Recognition of a PadR family regulator by a nanobody

The surface covered by this nanobody lay across two kinds of structure in its target, a PadR family transcriptional regulator from Bacillota. Helices presented tyrosine rings and backbone groups open to hydrogen bonding, while the neighboring strands offered aliphatic side chains flanked by charged ones.

The target sequence was: MPKKSIYFKFDMLILSLLKQRDCCGYEITNSIKELSDGVIDIKEGSLYPSLYKMVDKGYISSKDEYVNRKLRVYYHIEDAGKEYLEQLIKEYLL

The 117-residue starting nanobody was: QLQLVESGGGLVQAGGSMRLSCAASGFSIDGYVGWHRQAPGKQRELVAKILSGTITYDDSVKGRFTISRDNTKNTVYLQMNSLKVEDTAVYYCAALDPDSPDEYSYWGQGTQVTVSS

Predicted structure:
């Protein structure tokens, strides 16, 4: 499996999770790490810039949710993000 | 010592205007700051935030409220126009920890805004 394809497609992994459910940043990194048996460990220095860029482009939105009496930032995939995800999957499979 | 201090609340007639200020000390507000409010018997809710360069408003305040930031004073503002009785709440300034930006880790003590008809 080419390493450059995995790093180039972090947005694809993030959006695939958000298509299933809204997540905070910690849930995204833990889910990807668990699903890949520890092979894919997206660090905070890569995760949050990607999330913020996708918010700015309208691919995802952020919302505030109470969890255990704390207000957390959760991300939600938008229709433009679903279209972008389909494009990323198509490019990966080529 | 990291602090957020709100000011500017009080009593105002419906249709009136008010400006809230939130001064930060001990950290920079150039990243992730916002205003939340809590009405009696309700959960605290987002009013407006600046996340990086993106401003977001709750639908109930769009067109009436404006969030802004002055980085030279390390202060965030909420200009509230066309106030309604439904805007009555305690308003809190909040910020994300830039090292762990999943939670609002910094909160002010709140300022009361009361809108009378």

Every gain, loss and neutral effect described here was a computational estimate, and the structures too were computed rather than measured.

At the start, CDR3 supplied most of the interface. Binder D102 lay against target C24, G25 and Y48, hydrogen bonded to Y48 and the backbone of G25 and Y26, and paired its own backbone with that of target V73. Binder Y104 hydrogen bonded to target D64, rested on D64, L71 and V73, and made a backbone pairing with L71. Outside this loop, binder K49 engaged target S62 and D64, and framework W107 covered target L71. Each variant was made from, and compared with, the best design so far, called the parent sequence.

It seemed from the models that Y32->L + P101->F left affinity for the target about where it was. In CDR1, binder L32 reached target V73, where the tyrosine had held no stable contact, and in CDR3, F101 lay against target Y48 as the proline had. CDR2 gained hydrogen bonds to target D56, while binder D102 lost its packing against target Y48. These effects may have offset one another, and the parent sequence was kept.

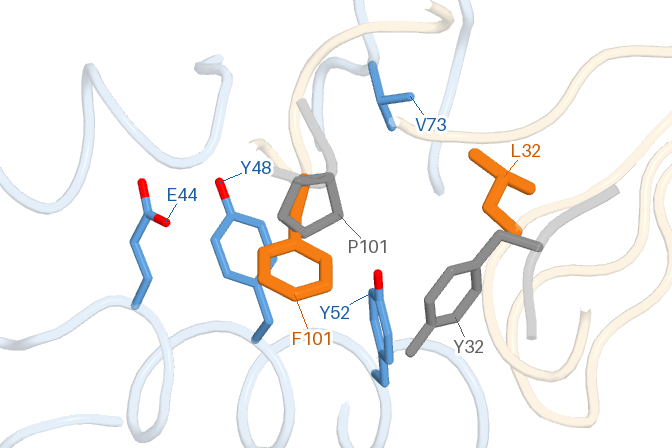
Y32->L + P101->F is shown with old side chains in gray, new ones in orange, and target E44, Y48, Y52 and V73 in blue. These views use one predicted model apiece and draw its polar contacts as dashes; the text follows the consensus of the predictions, so the two can differ.

Modeling suggested that, upon P101->M + E103->Y, the binder lost affinity for the target. Binder P101 had touched target Y48, and E103 had formed a salt bridge with target R72. The variant could not be placed reliably, so its contacts were unknown, but removing the charge opposite the arginine was a plausible cost.

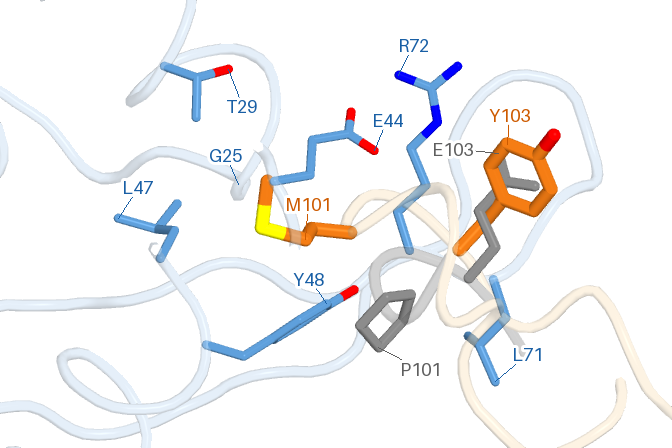
P101->M + E103->Y is shown with target residues including E44, Y48 and R72.

L96->D + D99->E was predicted to weaken binding greatly. In the parent CDR3, L96 sat against target V73 and D99 only grazed target E44. No dependable binding mode emerged for the variant. A carboxylate beside a valine would be costly to desolvate, and a longer acid might be repelled by target E44, although neither change was tested alone.

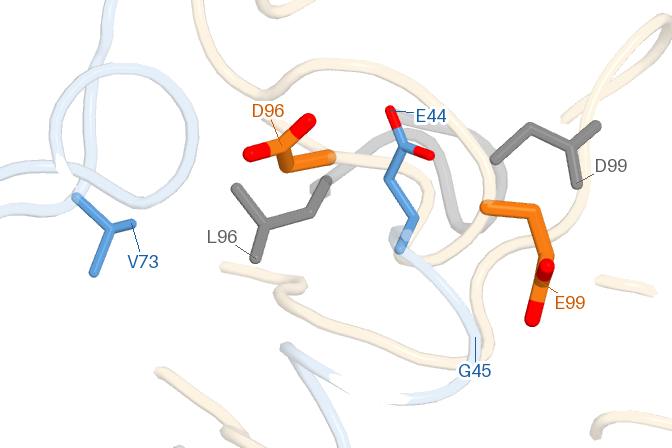
L96->D + D99->E is shown with target E44, G45 and V73.

As a variant of the parent sequence, L96->P + S105->A was expected to be about as effective a binder. Proline gave up the leucine's contact with target V73, and binder position 105 had no lasting partner before or after. New hydrogen bonds, from binder H36 to target D64 and from binder S52 and G53 to target D56, may have compensated. The changes were not kept.

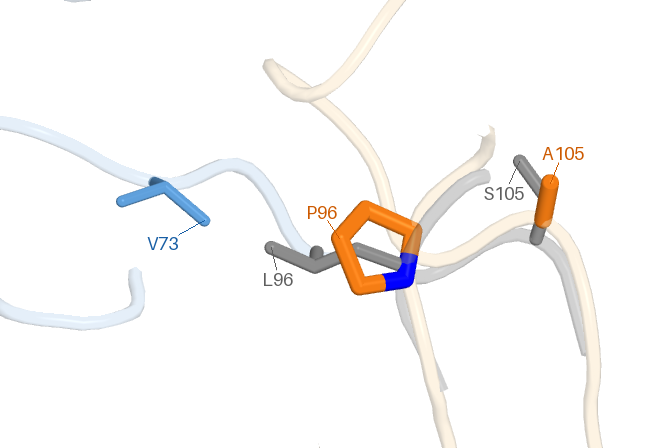
L96->P + S105->A is shown with target V73.

E103->D strengthened predicted binding to the target. The glutamate had both lain along target R72 and formed a salt bridge with it, whereas the aspartate kept the bridge and packed against target K70. Since the charge was the same, the shorter side chain probably fitted this basic stretch of the target better. This variant became the parent sequence.

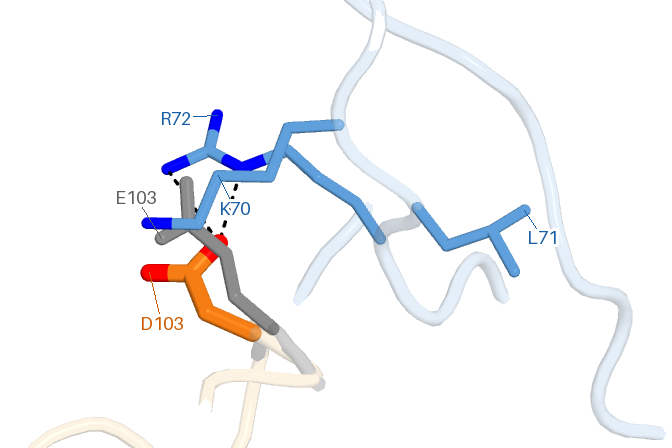
E103->D is shown with target K70, L71 and R72.

L96->Y + S105->E appeared to leave computed affinity far lower. Binder L96 had contacted target V73, S105 had no regular partner, and the variant found no convincing position on the target. Given that proline and alanine had been tolerated here, the bulk of tyrosine or the added charge seemed a likelier cause than the loss of leucine itself.

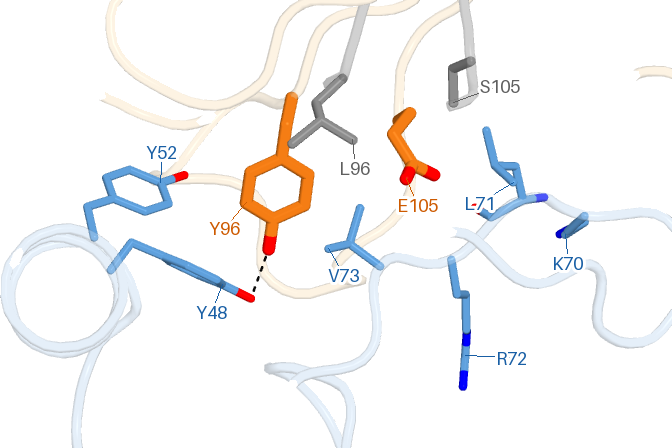
L96->Y + S105->E is shown with target residues including Y48, Y52, K70 and V73.

Upon L51->Y + Y104->R, the modeled binder lost affinity. In CDR2, L51 had touched target Y52 and V55, and the tyrosine extended this to S62, V73 and Y75, with a hydrogen bond to the last. Binder R104, however, held none of the old contacts with target D64, L71 and V73. Although binder Y32 moved in on target D64 and L71, binder L96 and D102 lost packing. The losses in CDR3 probably outweighed the broader contact in CDR2.

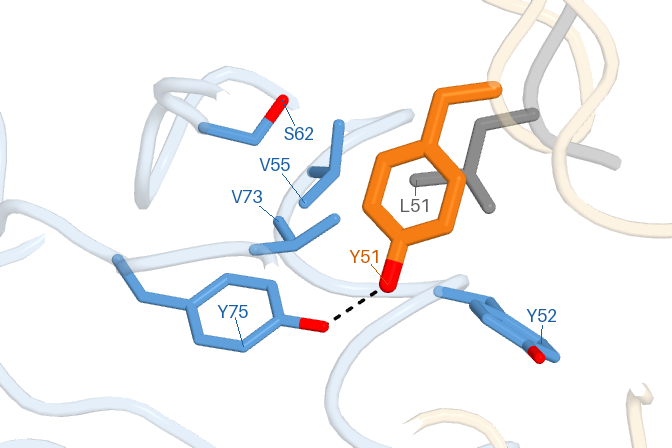
L51->Y is shown with target Y52, V55, S62, V73 and Y75.

S100->Y had essentially no effect on predicted binding. Neither side chain at this CDR3 position engaged the target consistently, so the ring apparently had nothing to pack against. Elsewhere, binder D102 gained contact with target R72, and binder K49 lost a hydrogen bond to the backbone of target S62. Serine was retained.

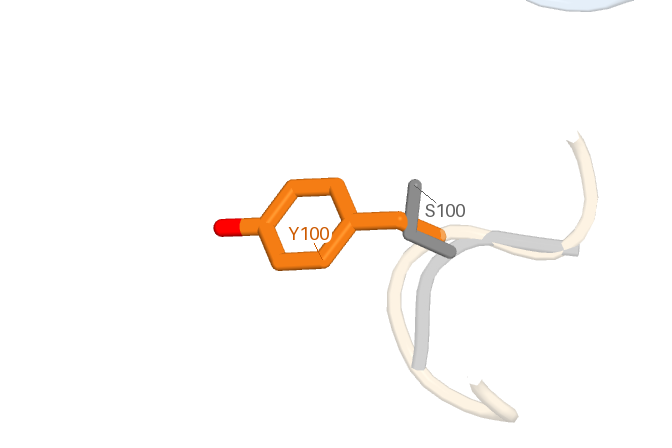
S100->Y is shown, with no target residue near enough to be drawn.

The variant K49->T + D102->N was computed to be a much weaker binder than the parent sequence. Binder K49 had hydrogen bonded to target S62, and binder D102 to target G25, Y26 and Y48. No reliable complex was obtained. Backbone amides at the start of a helix, such as those of G25 and Y26, generally favor a carboxylate over a neutral amide, and threonine lacks the reach of lysine, so either change could have been responsible.

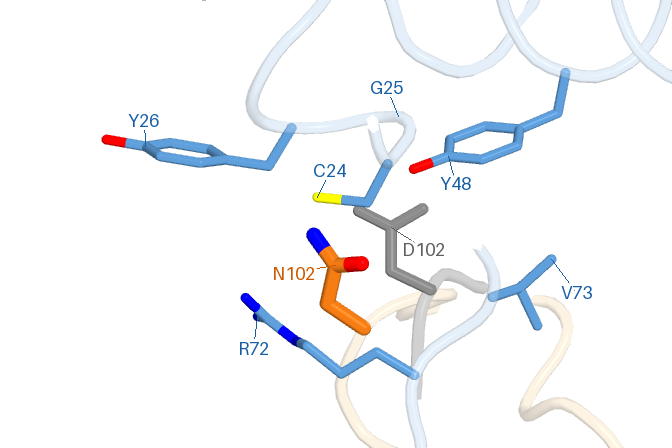
D102->N is shown laid onto the parent's pose, with target C24, G25, Y26, Y48, R72 and V73.

P101->Y + Y104->E left predicted binding to the target roughly unchanged. The nanobody shifted, with Y101 meeting target K43 where proline had met Y48, and E104 making no persistent contact. Binder K49 and D102 lost some interactions, but binder Y32 again took up target D64 and L71, hydrogen bonding to the former. One tyrosine may thus have stood in for another, though the contacts did not fully explain the tolerance. The parent sequence stayed as it was.

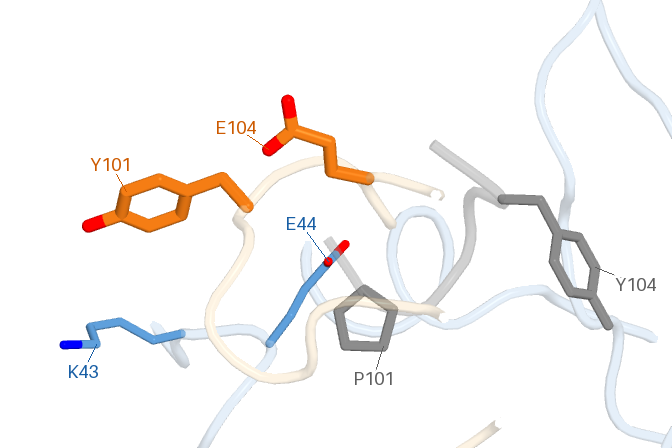
P101->Y + Y104->E is shown with target K43 and E44, the parent binder being laid onto the new pose.

The calculations indicated that T54->I + P101->D left affinity much lower. In CDR2, T54 had touched target V55 and hydrogen bonded to target D56, while binder P101 had rested on target Y48. The variant's placement was uncertain. Isoleucine has no hydroxyl to offer, and an aspartate would probably be ill suited to a site beside target Y48 and the acidic E44.

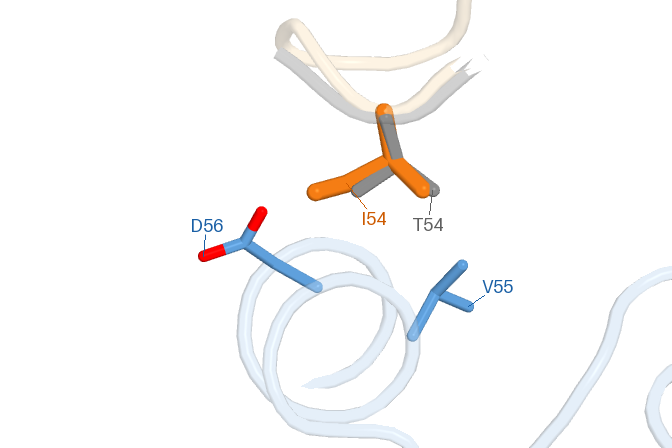
T54->I is shown laid onto the parent's pose, with target V55 and D56.

Modeling suggested that, upon D99->N, the binder retained its affinity for the target. Both residues merely brushed target E44, so the charge at this peripheral position seemed to matter little. The change was not carried forward.

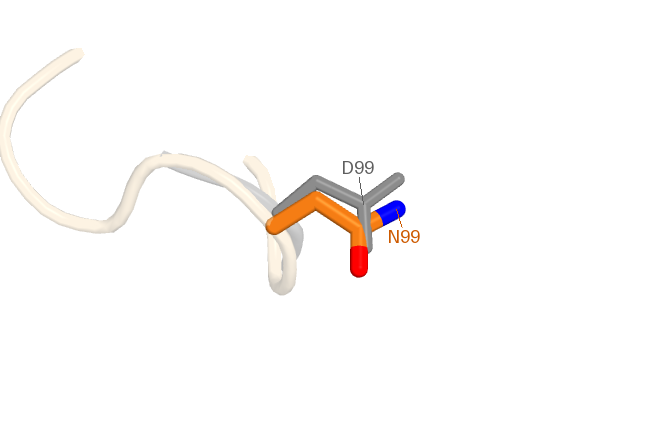
D99->N is shown, with no target residue close enough to appear.

Y32->F + S52->G was predicted to improve binding. In this parent, binder Y32 lay against target V73, whereas F32 had no stable contact. Binder position 52 exchanged a marginal contact with target Y52 for one with D56. The backbone of binder G53 gained a hydrogen bond to target D56, and binder K49 lost one to the backbone of target S62. Glycine may have let CDR2 settle against the helix, but the two contributions could not be separated. Both changes entered the parent sequence.

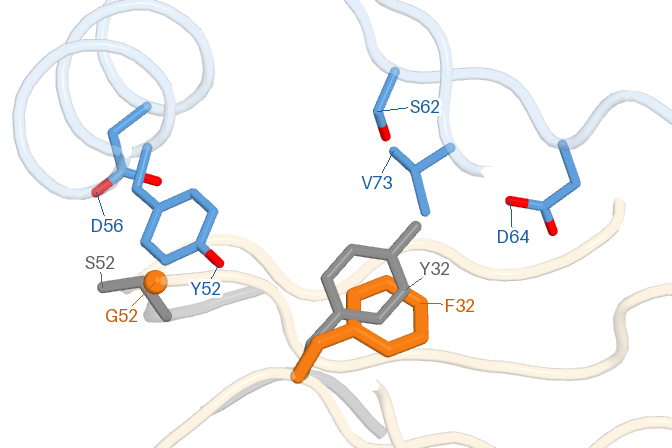
Y32->F + S52->G is shown with target Y52, D56, S62, D64 and V73.

As a variant of that new parent, L51->F + G53->Y was a stronger binder in the models. Binder F51 kept the leucine's contacts with target Y52 and V55 and added S62, V73 and Y75, spanning helix and strands, while binder F32 came to rest on target Y52. Binder Y53 only skimmed target D56, the hydrogen bonds to D56 from binder positions 53 and 54 disappeared, and binder Q43 left target Y66. Fuller packing of a largely hydrophobic patch plausibly repaid these losses. Tyrosine at binder position 51 had reached the same patch, but in a variant lacking Y104. Both changes were carried forward.

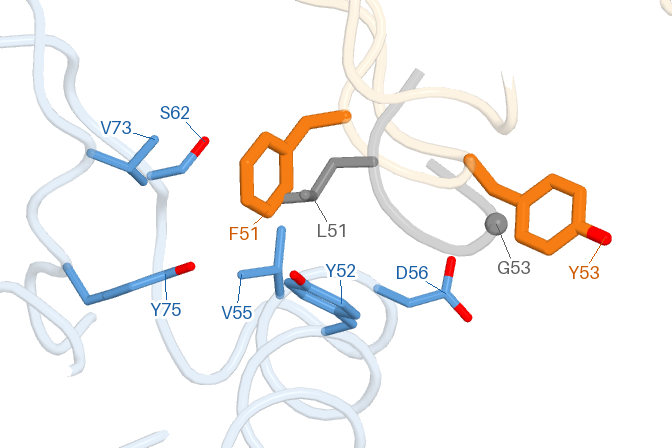
L51->F + G53->Y is shown with target Y52, V55, D56, S62, V73 and Y75.

D102->V + Y104->I sharply weakened computed binding to the target. Binder D102 by now had a salt bridge to target R72 in addition to its hydrogen bonds, and Y104 still held target D64, L71 and V73. The variant gave no trustworthy structure. Two branched hydrocarbon side chains could supply none of the polar side-chain interactions, which probably accounted for the decline.

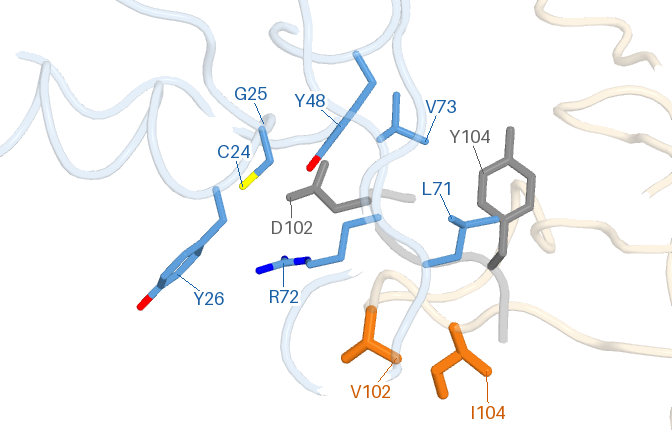
D102->V + Y104->I is shown laid onto the parent's pose, with target residues including G25, Y26, Y48, L71 and R72.

It seemed that D102->E + D103->A left predicted affinity far lower. Both aspartates had paired with target R72, and no well-defined complex was found without them. Alanine removed one charge outright. Glutamate kept the other, but its extra methylene may have pushed the carboxylate out of register with the backbone of target G25 and Y26.

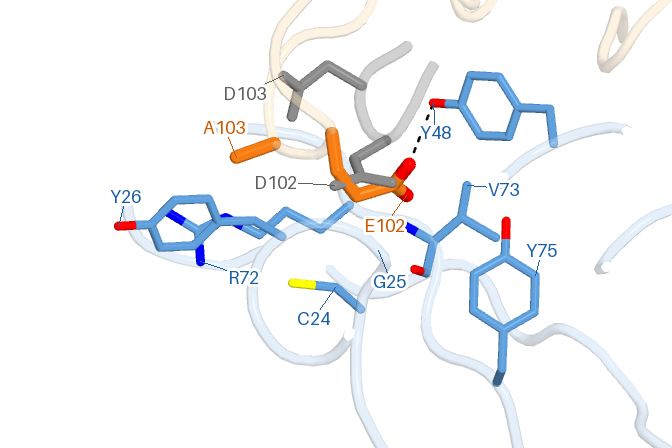
D102->E + D103->A is shown with target residues including G25, Y26, Y48 and R72.

Upon P101->F + D103->Q, the binder lost much of its modeled affinity. Where proline had touched only target Y48, F101 also met target G25, E44, L47, L51 and Y75, and its backbone hydrogen bonded to E44 and Y75. Yet binder Q103 lost the salt bridge to target R72, the nanobody moved, and binder F32 and F51 surrendered packing. Because F101 had been tolerated in an earlier pairing, suspicion fell on the lost charge or on the combination. More contact at one residue did not ensure a better interface.

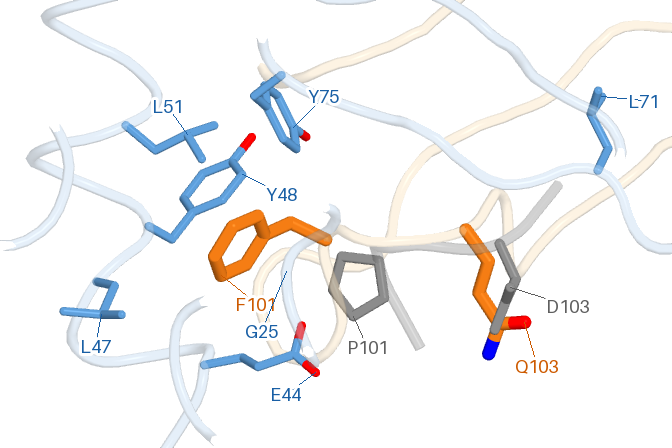
P101->F + D103->Q is shown with target residues including E44, L47, Y48, L71 and Y75.

Y104->L was predicted to weaken binding severely. The tyrosine's contacts with target D64, L71 and V73 gave way to leucine contacts with K70 and R72 in a displaced complex, and binder F51 left target S62 and V73. Binder F32 moved from target Y52 onto L71 and V73 but, unlike the earlier Y32, had no hydroxyl for target D64. This may explain why losing Y104 cost more here than in the arginine and glutamate variants.

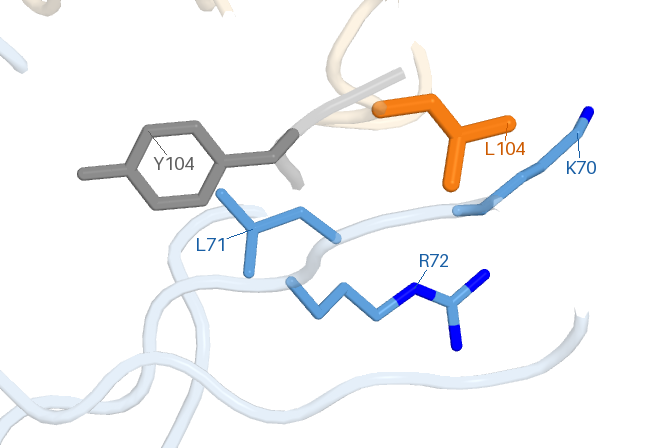
Y104->L is shown with target K70, L71 and R72, the parent binder being laid onto the new pose.

The best design overall combined E103->D + Y32->F + S52->G + L51->F + G53->Y. It was predicted to bind far better than the starting nanobody, with moderate confidence in the modeled interface.

Its sequence was: QLQLVESGGGLVQAGGSMRLSCAASGFSIDGFVGWHRQAPGKQRELVAKIFGYTITYDDSVKGRFTISRDNTKNTVYLQMNSLKVEDTAVYYCAALDPDSPDDYSYWGQGTQVTVSS

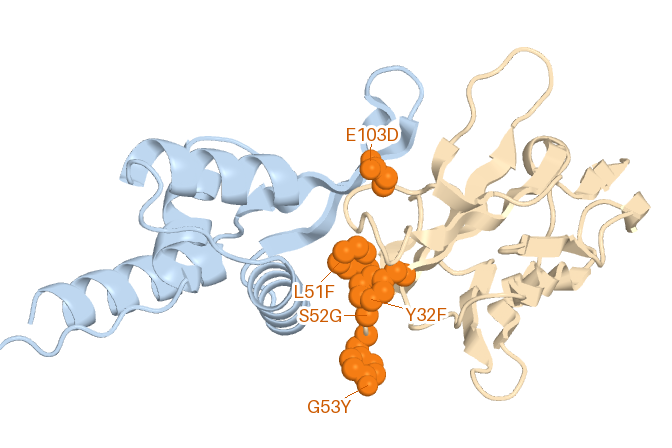
The final complex is shown with the target in pale blue, the binder in pale orange, and side chains that differ from the start as orange spheres.

Taken together, the predictions favored a binder anchored by three consecutive CDR3 residues: aspartate at 102 for target G25, Y26 and Y48, a short acid at 103 for target R72, and tyrosine at 104 for target D64, L71 and V73. They also favored phenylalanine at binder position 51, spanning target Y52, V55, V73 and Y75, in company with binder F32, G52 and Y53, although these four were assessed only in pairs. Binder K49 supplied a positive charge for target D64, and binder L96, P101 and W107 added nonpolar packing. Binder positions 99 and 100 tolerated the single changes tried.

The predictions disfavored variants that neutralized or replaced the aspartate pair, put an acid at 96 or 101 or a bulky ring at 96, or removed the polar contacts of K49 or T54, though each of these came with a second change. They also disfavored giving up Y104, most clearly when no tyrosine at binder position 32 remained to meet target D64.